Researcher: This site on the DUF3240 domain-containing protein mixes greasy, aromatic and charged side chains on a mostly helical surface, so an antibody must cover nonpolar patches while satisfying the polar groups between them.

The target is: MSYLVEILLPVTANMVSQVLDTICYDLTEQFGGVTIHEKAPAEGFWKDGRKVEHDHIFLVEVMTDEINRSWWAQYRERLALMLSQEEIVVRAIPFERL

The starting antibody Fv is: VH: EVQLVQSGAEVKKPGESLKISCKGSGYPFAEYFIGWVRQMPGKGLEWMGMIHPNLSVTRYSPSFQGQVTISADKSITTAYLQWSSLKASDTAMYYCARDTPKTASFVFDPWGQGTLVTVSS VL: DIVMTQTPLSSPVTLGQPASISCRSSQSLDVEDGDYPLSWLQQRPGQPPRLLIYKASTRESGVPDRFSGSGAGTDFTLKISRVEAEDVGVYYCMQSLKPPLTFGGGTKVEIK

Backbone model:
Amino acid sequence: MSYLVEILLPVTANMVSQVLDTICYDLTEQFGGVTIHEKAPAEGFWKDGRKVEHDHIFLVEVMTDEINRSWWAQYRERLALMLSQEEIVVRAIPFERL
Amino acid sequence: EVQLVQSGAEVKKPGESLKISCKGSGYPFAEYFIGWVRQMPGKGLEWMGMIHPNLSVTRYSPSFQGQVTISADKSITTAYLQWSSLKASDTAMYYCARDTPKTASFVFDPWGQGTLVTVSS
Amino acid sequence: DIVMTQTPLSSPVTLGQPASISCRSSQSLDVEDGDYPLSWLQQRPGQPPRLLIYKASTRESGVPDRFSGSGAGTDFTLKISRVEAEDVGVYYCMQSLKPPLTFGGGTKVEIK
């Protein structure tokens, strides 16, 4: 069983380059690679229904064969601290490799 | 080898300003938090705060918020701890330490050698 | 803030005998898989702190196997199975569950 882990990152325009560099570094070190997709600005926060002040939304994805739940819980807290956010959405989606 | 090299000991008078430094080498300096820790003479360790150099995000312990300024210059891989007006109670050893990538939580390794700051009239 | 309380404050020990240092947190440090955000540091006389143990029980590279960490919840222990002269110093626990990051008050290990 493999997993796609997705992180929804709302980012202010003046921080985009630095935030992406930081997160790419962290996740590449831990998982060997990361894929980043920019979502259209008009979509806003699509979970829990509350739009927050940001200029960009990124979907950050890593693939892994195992979920270390303690590691992800602690990394989510680190991200919240780094980005001055109360909560960062992280989800894991199981998939089968063909 | 990952190293943190701090600036030399300082002898100051109350009311003077001071900026001490911590130069990192052997790793991607801008991508890791650098923390500052105070050790008053004969006392334990106190976390003062930390900075992420790439993001320029600082976090202070409530006990030190407004008392010091933490900053970094990633072009010369150096973090700073600064006072605008020193007090005698600022006499202490000051350490910098890097947040290590060994785990997702904050773990400090390595530590700088320390900078002794003595503030007396 | 999470308060970290260490006991004993001083641990005089005969060379070759064990030492045990307790660290208690005011809040649980529990995490799902036992990767507790709890570190142990050693500070030898006149030296900076040195990382010994992280995740409560994982020894840092280069740390002798006579050092071991254990614990869960609010109670954590550092053990030195056979104290050597080079082990003299002050030992600190540190929690990194949430800021402000906080240390225990320290335990001085000395040879009697």

Modeller: Every structure and outcome here is computed, and none is measured. Numbering runs sequentially along each chain, and each variant is compared with the parent, the best design so far.

Researcher: Is heavy-chain phenylalanine 33 to aspartate tolerated without loss of affinity?

Modeller: No, predicted affinity falls. In CDR-H1, Phe33 rests against target Met82. The variant has no reliable pose, but a charge is presumably a poor partner for methionine.

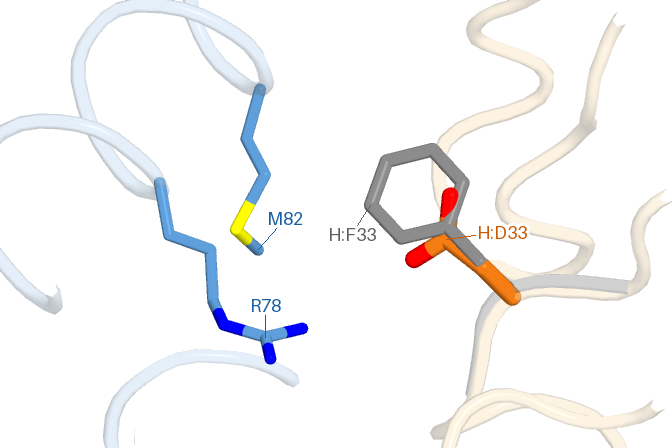
Heavy-chain phenylalanine 33 to aspartate is overlaid on the parent's pose, with the old side chain gray, the new orange, and target Arg78 and Met82 blue. The close-ups each come from a single predicted structure, whose polar contacts are dashed; a bond that most other predictions lack is treated as absent in the text.

Researcher: How does heavy-chain asparagine 54 to tryptophan compare with the parent?

Modeller: It probably underperforms. Asn54, in CDR-H2, hydrogen-bonds to target Thr22 and the Gln18 backbone. Tryptophan's placement is uncertain, but its bulky ring is unlikely to reproduce both bonds.

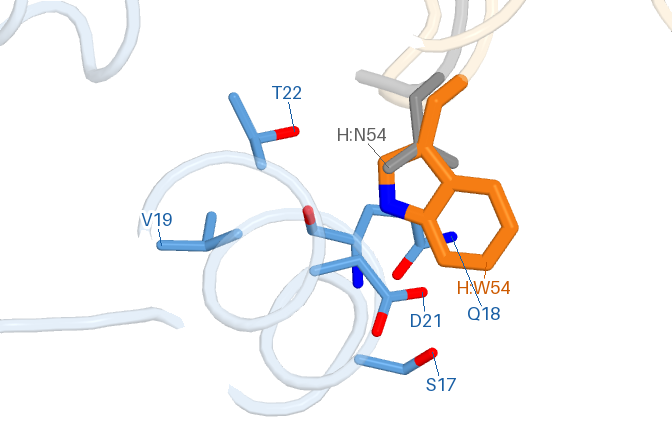
Heavy-chain asparagine 54 to tryptophan is overlaid on the parent's pose near target Gln18 and Thr22.

Researcher: Does heavy-chain phenylalanine 106 to arginine affect binding?

Modeller: It seems to: predicted binding weakens. Phe106, in CDR-H3, lies against target Arg78 and Leu81. The new geometry is unresolved, though two arginines might repel each other.

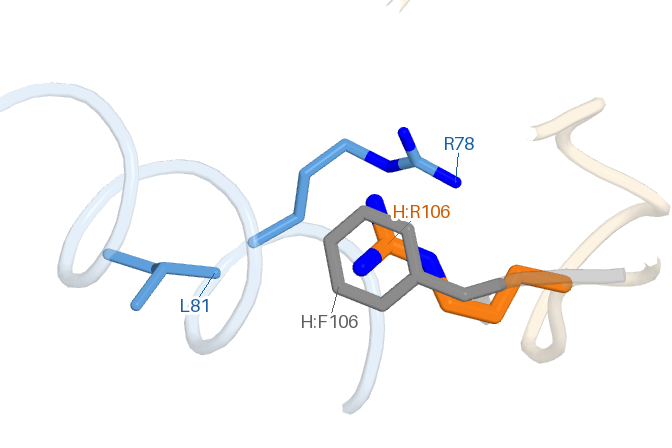
Heavy-chain phenylalanine 106 to arginine is overlaid on the parent's pose beside target Arg78 and Leu81.

Researcher: Is heavy-chain histidine 52 to leucine tolerated?

Modeller: No, affinity is expected to drop. His52, in CDR-H2, touches target Thr22. Leucine cannot be placed reliably; perhaps a flat, polar ring fits better there.

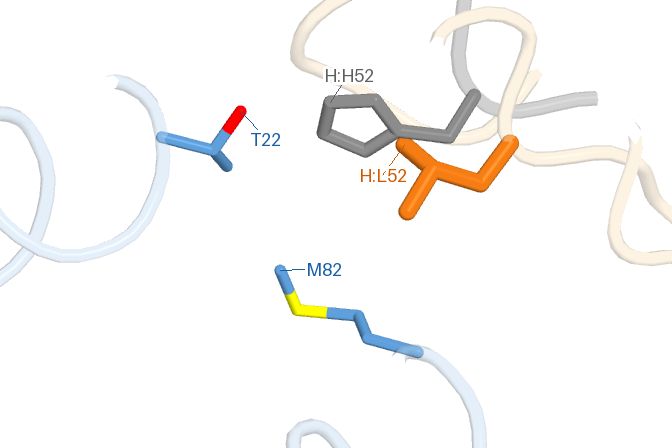
Heavy-chain histidine 52 to leucine appears with target Thr22 and Met82.

Researcher: Evaluate heavy-chain asparagine 54 to arginine with heavy-chain valine 57 to isoleucine.

Modeller: The pair probably underperforms the parent. Val57, also in CDR-H2, only grazes target Leu81 and Met82. Losing Asn54's hydrogen bonds is a plausible cause, but the pose is uncertain and neither replacement is isolated.

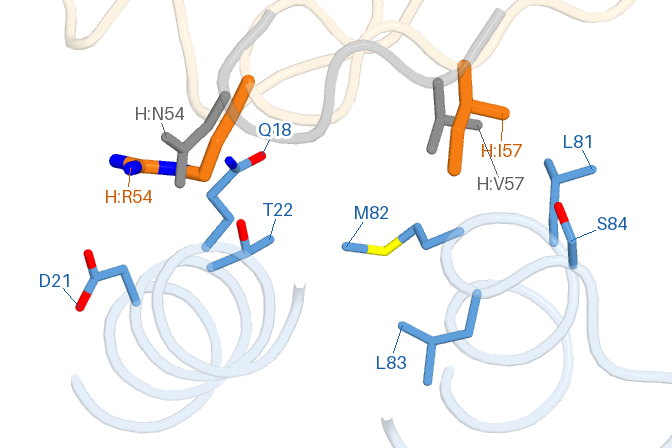
Heavy-chain asparagine 54 to arginine and valine 57 to isoleucine appear with target Gln18, Thr22, Leu81 and Met82.

Researcher: Tell me whether light-chain leucine 97 to lysine affects binding.

Modeller: Apparently so: modelled binding weakens. Leu97, in CDR-L3, has no consistent target contact and the variant no dependable pose, so contacts don't explain this.

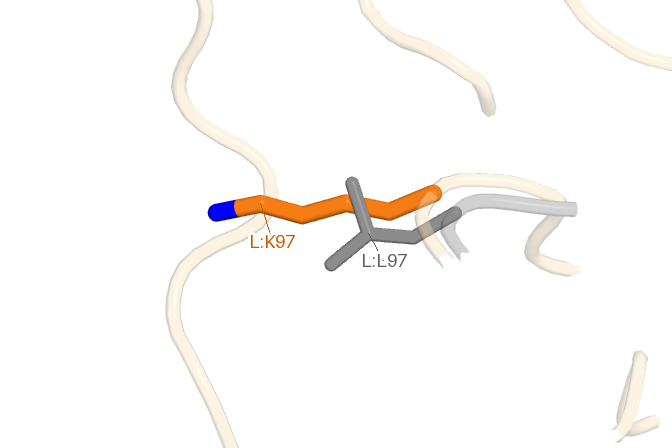
Light-chain leucine 97 to lysine has no target residue close enough to draw.

Researcher: Is heavy-chain alanine 104 to tryptophan, with heavy-chain serine 105 to threonine, tolerated?

Modeller: No, computed affinity declines. In CDR-H3, Ala104 nestles among target Trp71, Gln74 and Tyr75, Ser105 hydrogen-bonds to target Gln74, and both backbones bond to target Arg78. Tryptophan may overcrowd this spot, though the new arrangement is unclear and threonine could contribute.

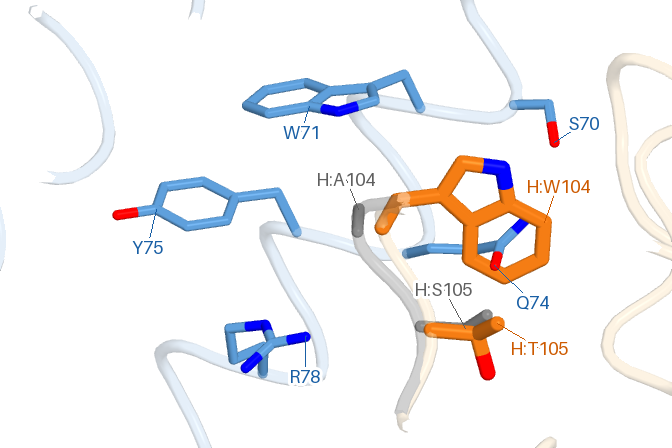
Heavy-chain alanine 104 to tryptophan and serine 105 to threonine are overlaid on the parent's pose near target Trp71, Gln74, Tyr75 and Arg78.

Researcher: How does heavy-chain threonine 103 to serine with light-chain aspartate 35 to serine compare?

Modeller: It probably falls below the parent. Thr103, in CDR-H3, skims target Trp71, Gln74 and Arg78. Asp35, in CDR-L1, touches target Ser70 and bonds through its backbone to target Gln74. Without a trustworthy new pose, the cause stays open.

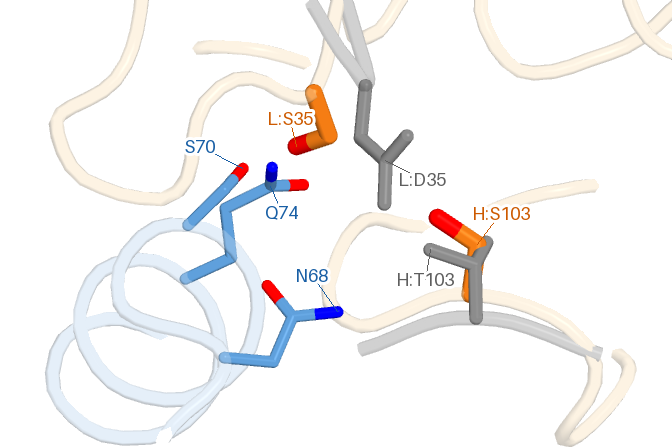
Heavy-chain threonine 103 to serine and light-chain aspartate 35 to serine are overlaid on the parent's pose near target Ser70 and Gln74.

Researcher: Does heavy-chain phenylalanine 33 to methionine change binding?

Modeller: It seems to: predicted binding weakens. Methionine's position is unsettled. Since aspartate also loses here, target Met82 may favor the ring's shape as well as its greasiness.

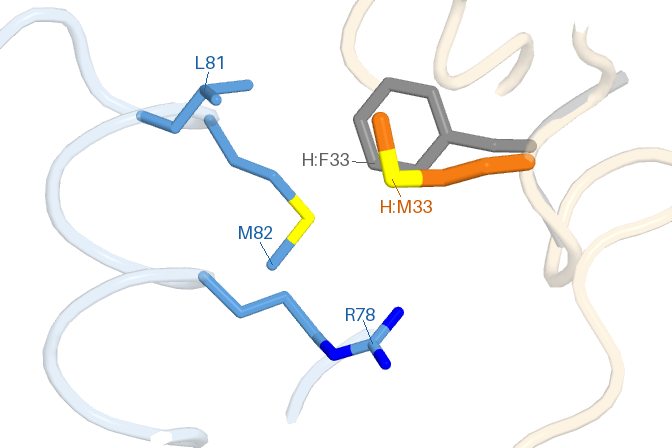
Heavy-chain phenylalanine 33 to methionine appears with target Arg78, Leu81 and Met82.

Researcher: Is heavy-chain tyrosine 32 to histidine tolerated?

Modeller: Yes, and predicted affinity even improves greatly, making this the parent. Both rings, in CDR-H1, lie against target Tyr25 and hydrogen-bond to it. Heavy-chain Asn54 gains a hydrogen bond to target Asp21, while heavy-chain Glu31 comes near that same negative charge. The smaller ring may let the loops settle differently, but these contacts hardly explain so large a gain.

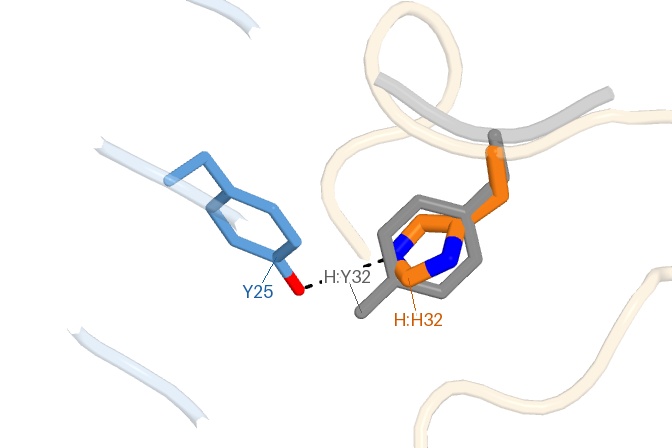
Heavy-chain tyrosine 32 to histidine appears beside target Tyr25.

Researcher: Evaluate heavy-chain arginine 59 to methionine with light-chain aspartate 35 to tyrosine.

Modeller: It probably matches the parent, which stays. Met59, in CDR-H2, still touches target Leu81 but loses arginine's hydrogen bond to its backbone. Tyr35 covers target Gln74 as well as Ser70. Heavy-chain Asn54, Ser105 and Phe106 lose contacts with target Asp21, Gln74 and Leu81, respectively. Added packing may offset these losses.

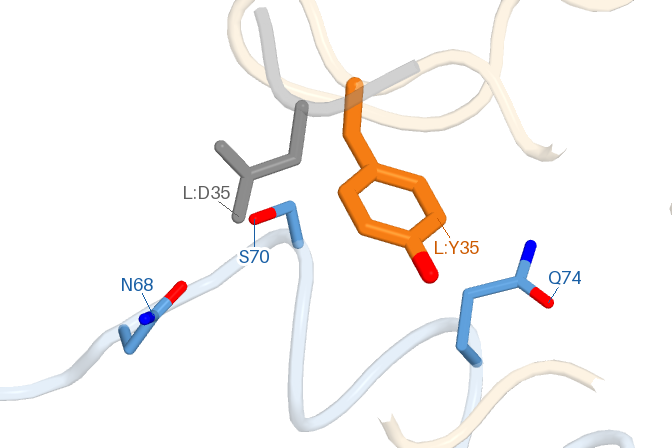
Light-chain aspartate 35 to tyrosine appears with target Asn68, Ser70 and Gln74.

Researcher: Does light-chain aspartate 33 to asparagine affect binding?

Modeller: It seems to: predicted binding weakens sharply. Asp33, in CDR-L1, lies against target Arg69 and hydrogen-bonds to its backbone. Asparagine bonds to target Asn68 and Ser70 instead, and light-chain Glu32 loses its backbone-to-backbone bond with that serine. The negative charge may hold this loop beside the arginine.

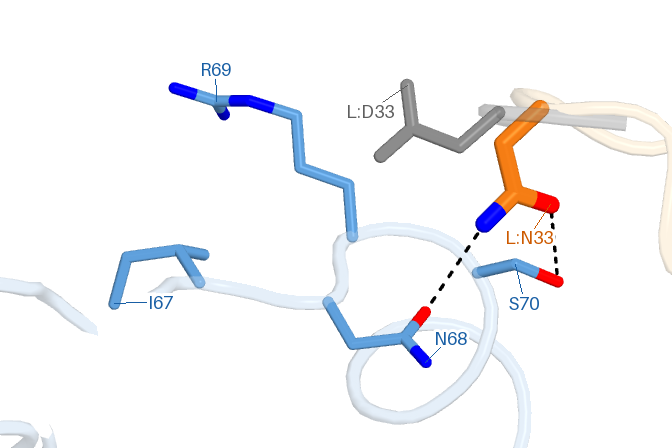
Light-chain aspartate 33 to asparagine appears with target Asn68, Arg69 and Ser70.

Researcher: Is heavy-chain asparagine 54 to arginine tolerated alongside light-chain glutamate 32 to threonine?

Modeller: No, modelled affinity falls. Arg54 touches target Asp21 but lacks asparagine's hydrogen bonds to target Gln18, Asp21 and Thr22. Thr32 still meets target Arg69, without the negative charge or the backbone-to-backbone bond to target Ser70. Either could matter, although all three variants replacing Asn54 fare worse.

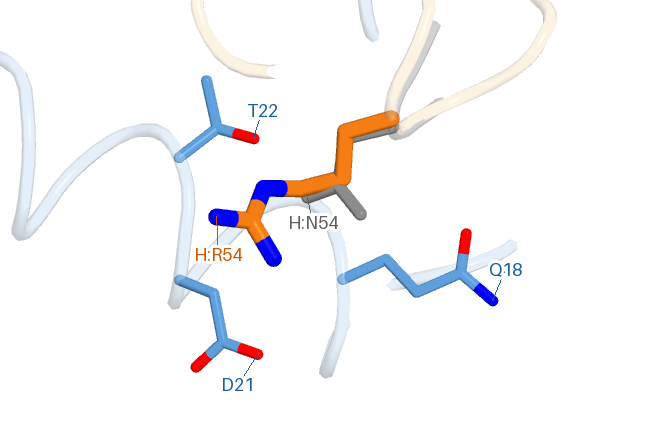
Heavy-chain asparagine 54 to arginine appears with target Gln18, Asp21 and Thr22.

Researcher: How does heavy-chain serine 105 to proline compare?

Modeller: It probably underperforms the parent. Proline keeps the backbone bond to target Arg78 but merely touches target Gln74, where serine hydrogen-bonds. That loss may be responsible, though light-chain bonds around target Asn68 and Ser70 also rearrange.

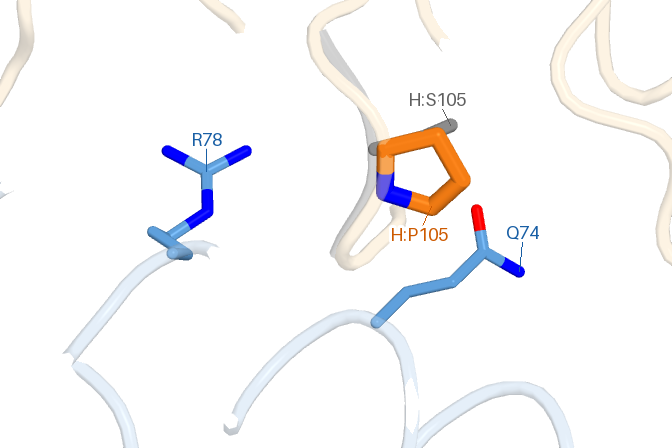
Heavy-chain serine 105 to proline appears with target Gln74 and Arg78.

Researcher: Does heavy-chain glutamate 31 to tyrosine, with light-chain proline 99 to methionine, affect binding?

Modeller: It seems to: predicted binding improves, and both replacements enter the parent. Tyr31, in CDR-H1, removes a negative charge near target Asp21 and spreads across target Asp21, Thr22 and Tyr25. Met99, in CDR-L3, reaches target Leu81, where the parent's proline has no stable contact. Less repulsion and more packing may outweigh losing heavy-chain Asn54's bond to target Asp21 and light-chain Asp33's packing against target Arg69. Neither replacement can be credited alone.

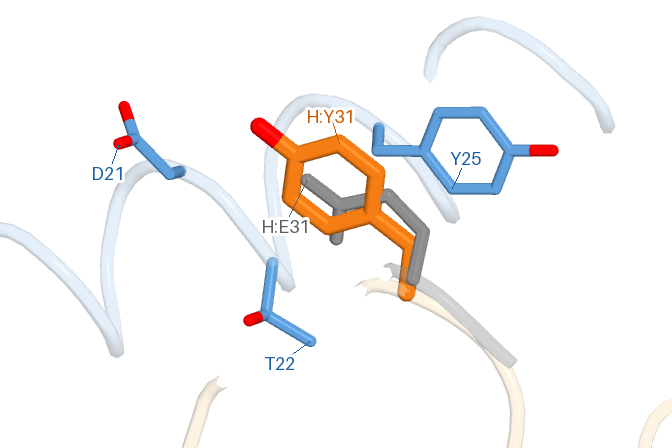
Heavy-chain glutamate 31 to tyrosine appears with target Asp21, Thr22 and Tyr25.

Researcher: Are light-chain valine 31 to asparagine and light-chain glycine 34 to serine tolerated together?

Modeller: Yes, with predicted affinity about unchanged, so the parent stays. In CDR-L1, Val31 rests on target Ser70 and Gln74, whereas asparagine only brushes target Ala73. Ser34 loses glycine's faint touch on target Ser70. New contacts from heavy-chain Val57 and Ser105 to target Met82 and Gln74 may compensate.

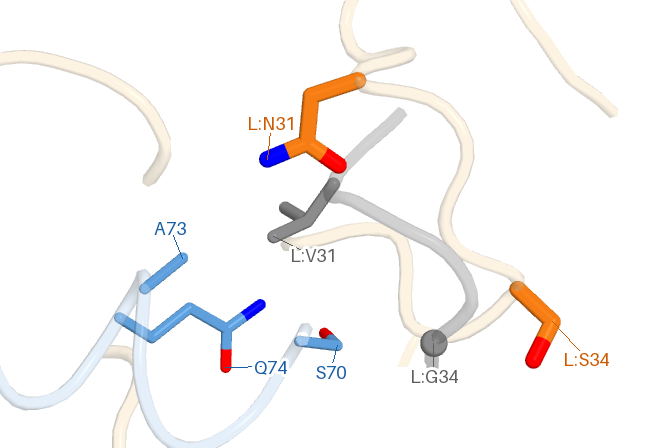
Light-chain valine 31 to asparagine and glycine 34 to serine appear with target Ser70, Ala73 and Gln74.

Researcher: Which design is best overall?

Modeller: The one combining heavy-chain tyrosine 32 to histidine, heavy-chain glutamate 31 to tyrosine and light-chain proline 99 to methionine. It is predicted to be far better than the start, with moderate confidence in its interface.

Its sequence is: VH: EVQLVQSGAEVKKPGESLKISCKGSGYPFAYHFIGWVRQMPGKGLEWMGMIHPNLSVTRYSPSFQGQVTISADKSITTAYLQWSSLKASDTAMYYCARDTPKTASFVFDPWGQGTLVTVSS VL: DIVMTQTPLSSPVTLGQPASISCRSSQSLDVEDGDYPLSWLQQRPGQPPRLLIYKASTRESGVPDRFSGSGAGTDFTLKISRVEAEDVGVYYCMQSLKMPLTFGGGTKVEIK

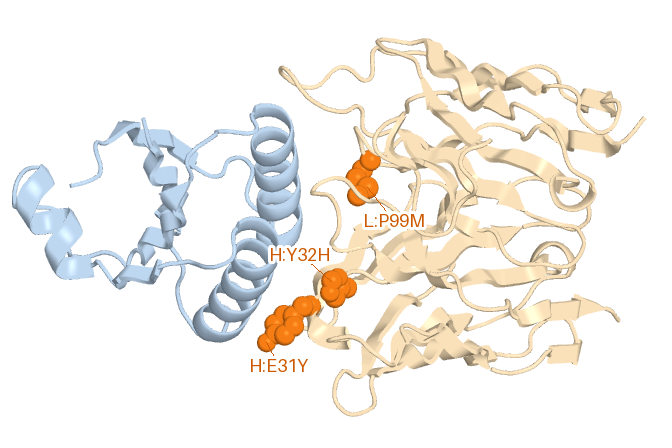
The whole final complex shows the target pale blue, the binder pale orange and the side chains differing from the start as orange spheres.

Researcher: What does this target want from a binder?

Modeller: Around target Gln18 to Tyr25, the predictions favor heavy-chain rings and hydrogen bonders: His32, His52 and Asn54. Around target Arg78, Leu81 and Met82, they favor aromatic heavy-chain Phe33 and Phe106. Heavy-chain Asp99, never varied, adds a modelled salt bridge to that arginine. Heavy-chain Tyr31 and light-chain Met99 are favored as a pair that extends the packing. Small heavy-chain Ala104 and Ser105 appear to suit target Gln74, and acidic light-chain Asp33 suits target Arg69. The predictions argue against swapping those phenylalanines for charges, adding bulk at heavy-chain 54 or probably 104, placing proline at heavy-chain 105, and especially neutralizing light-chain Asp33.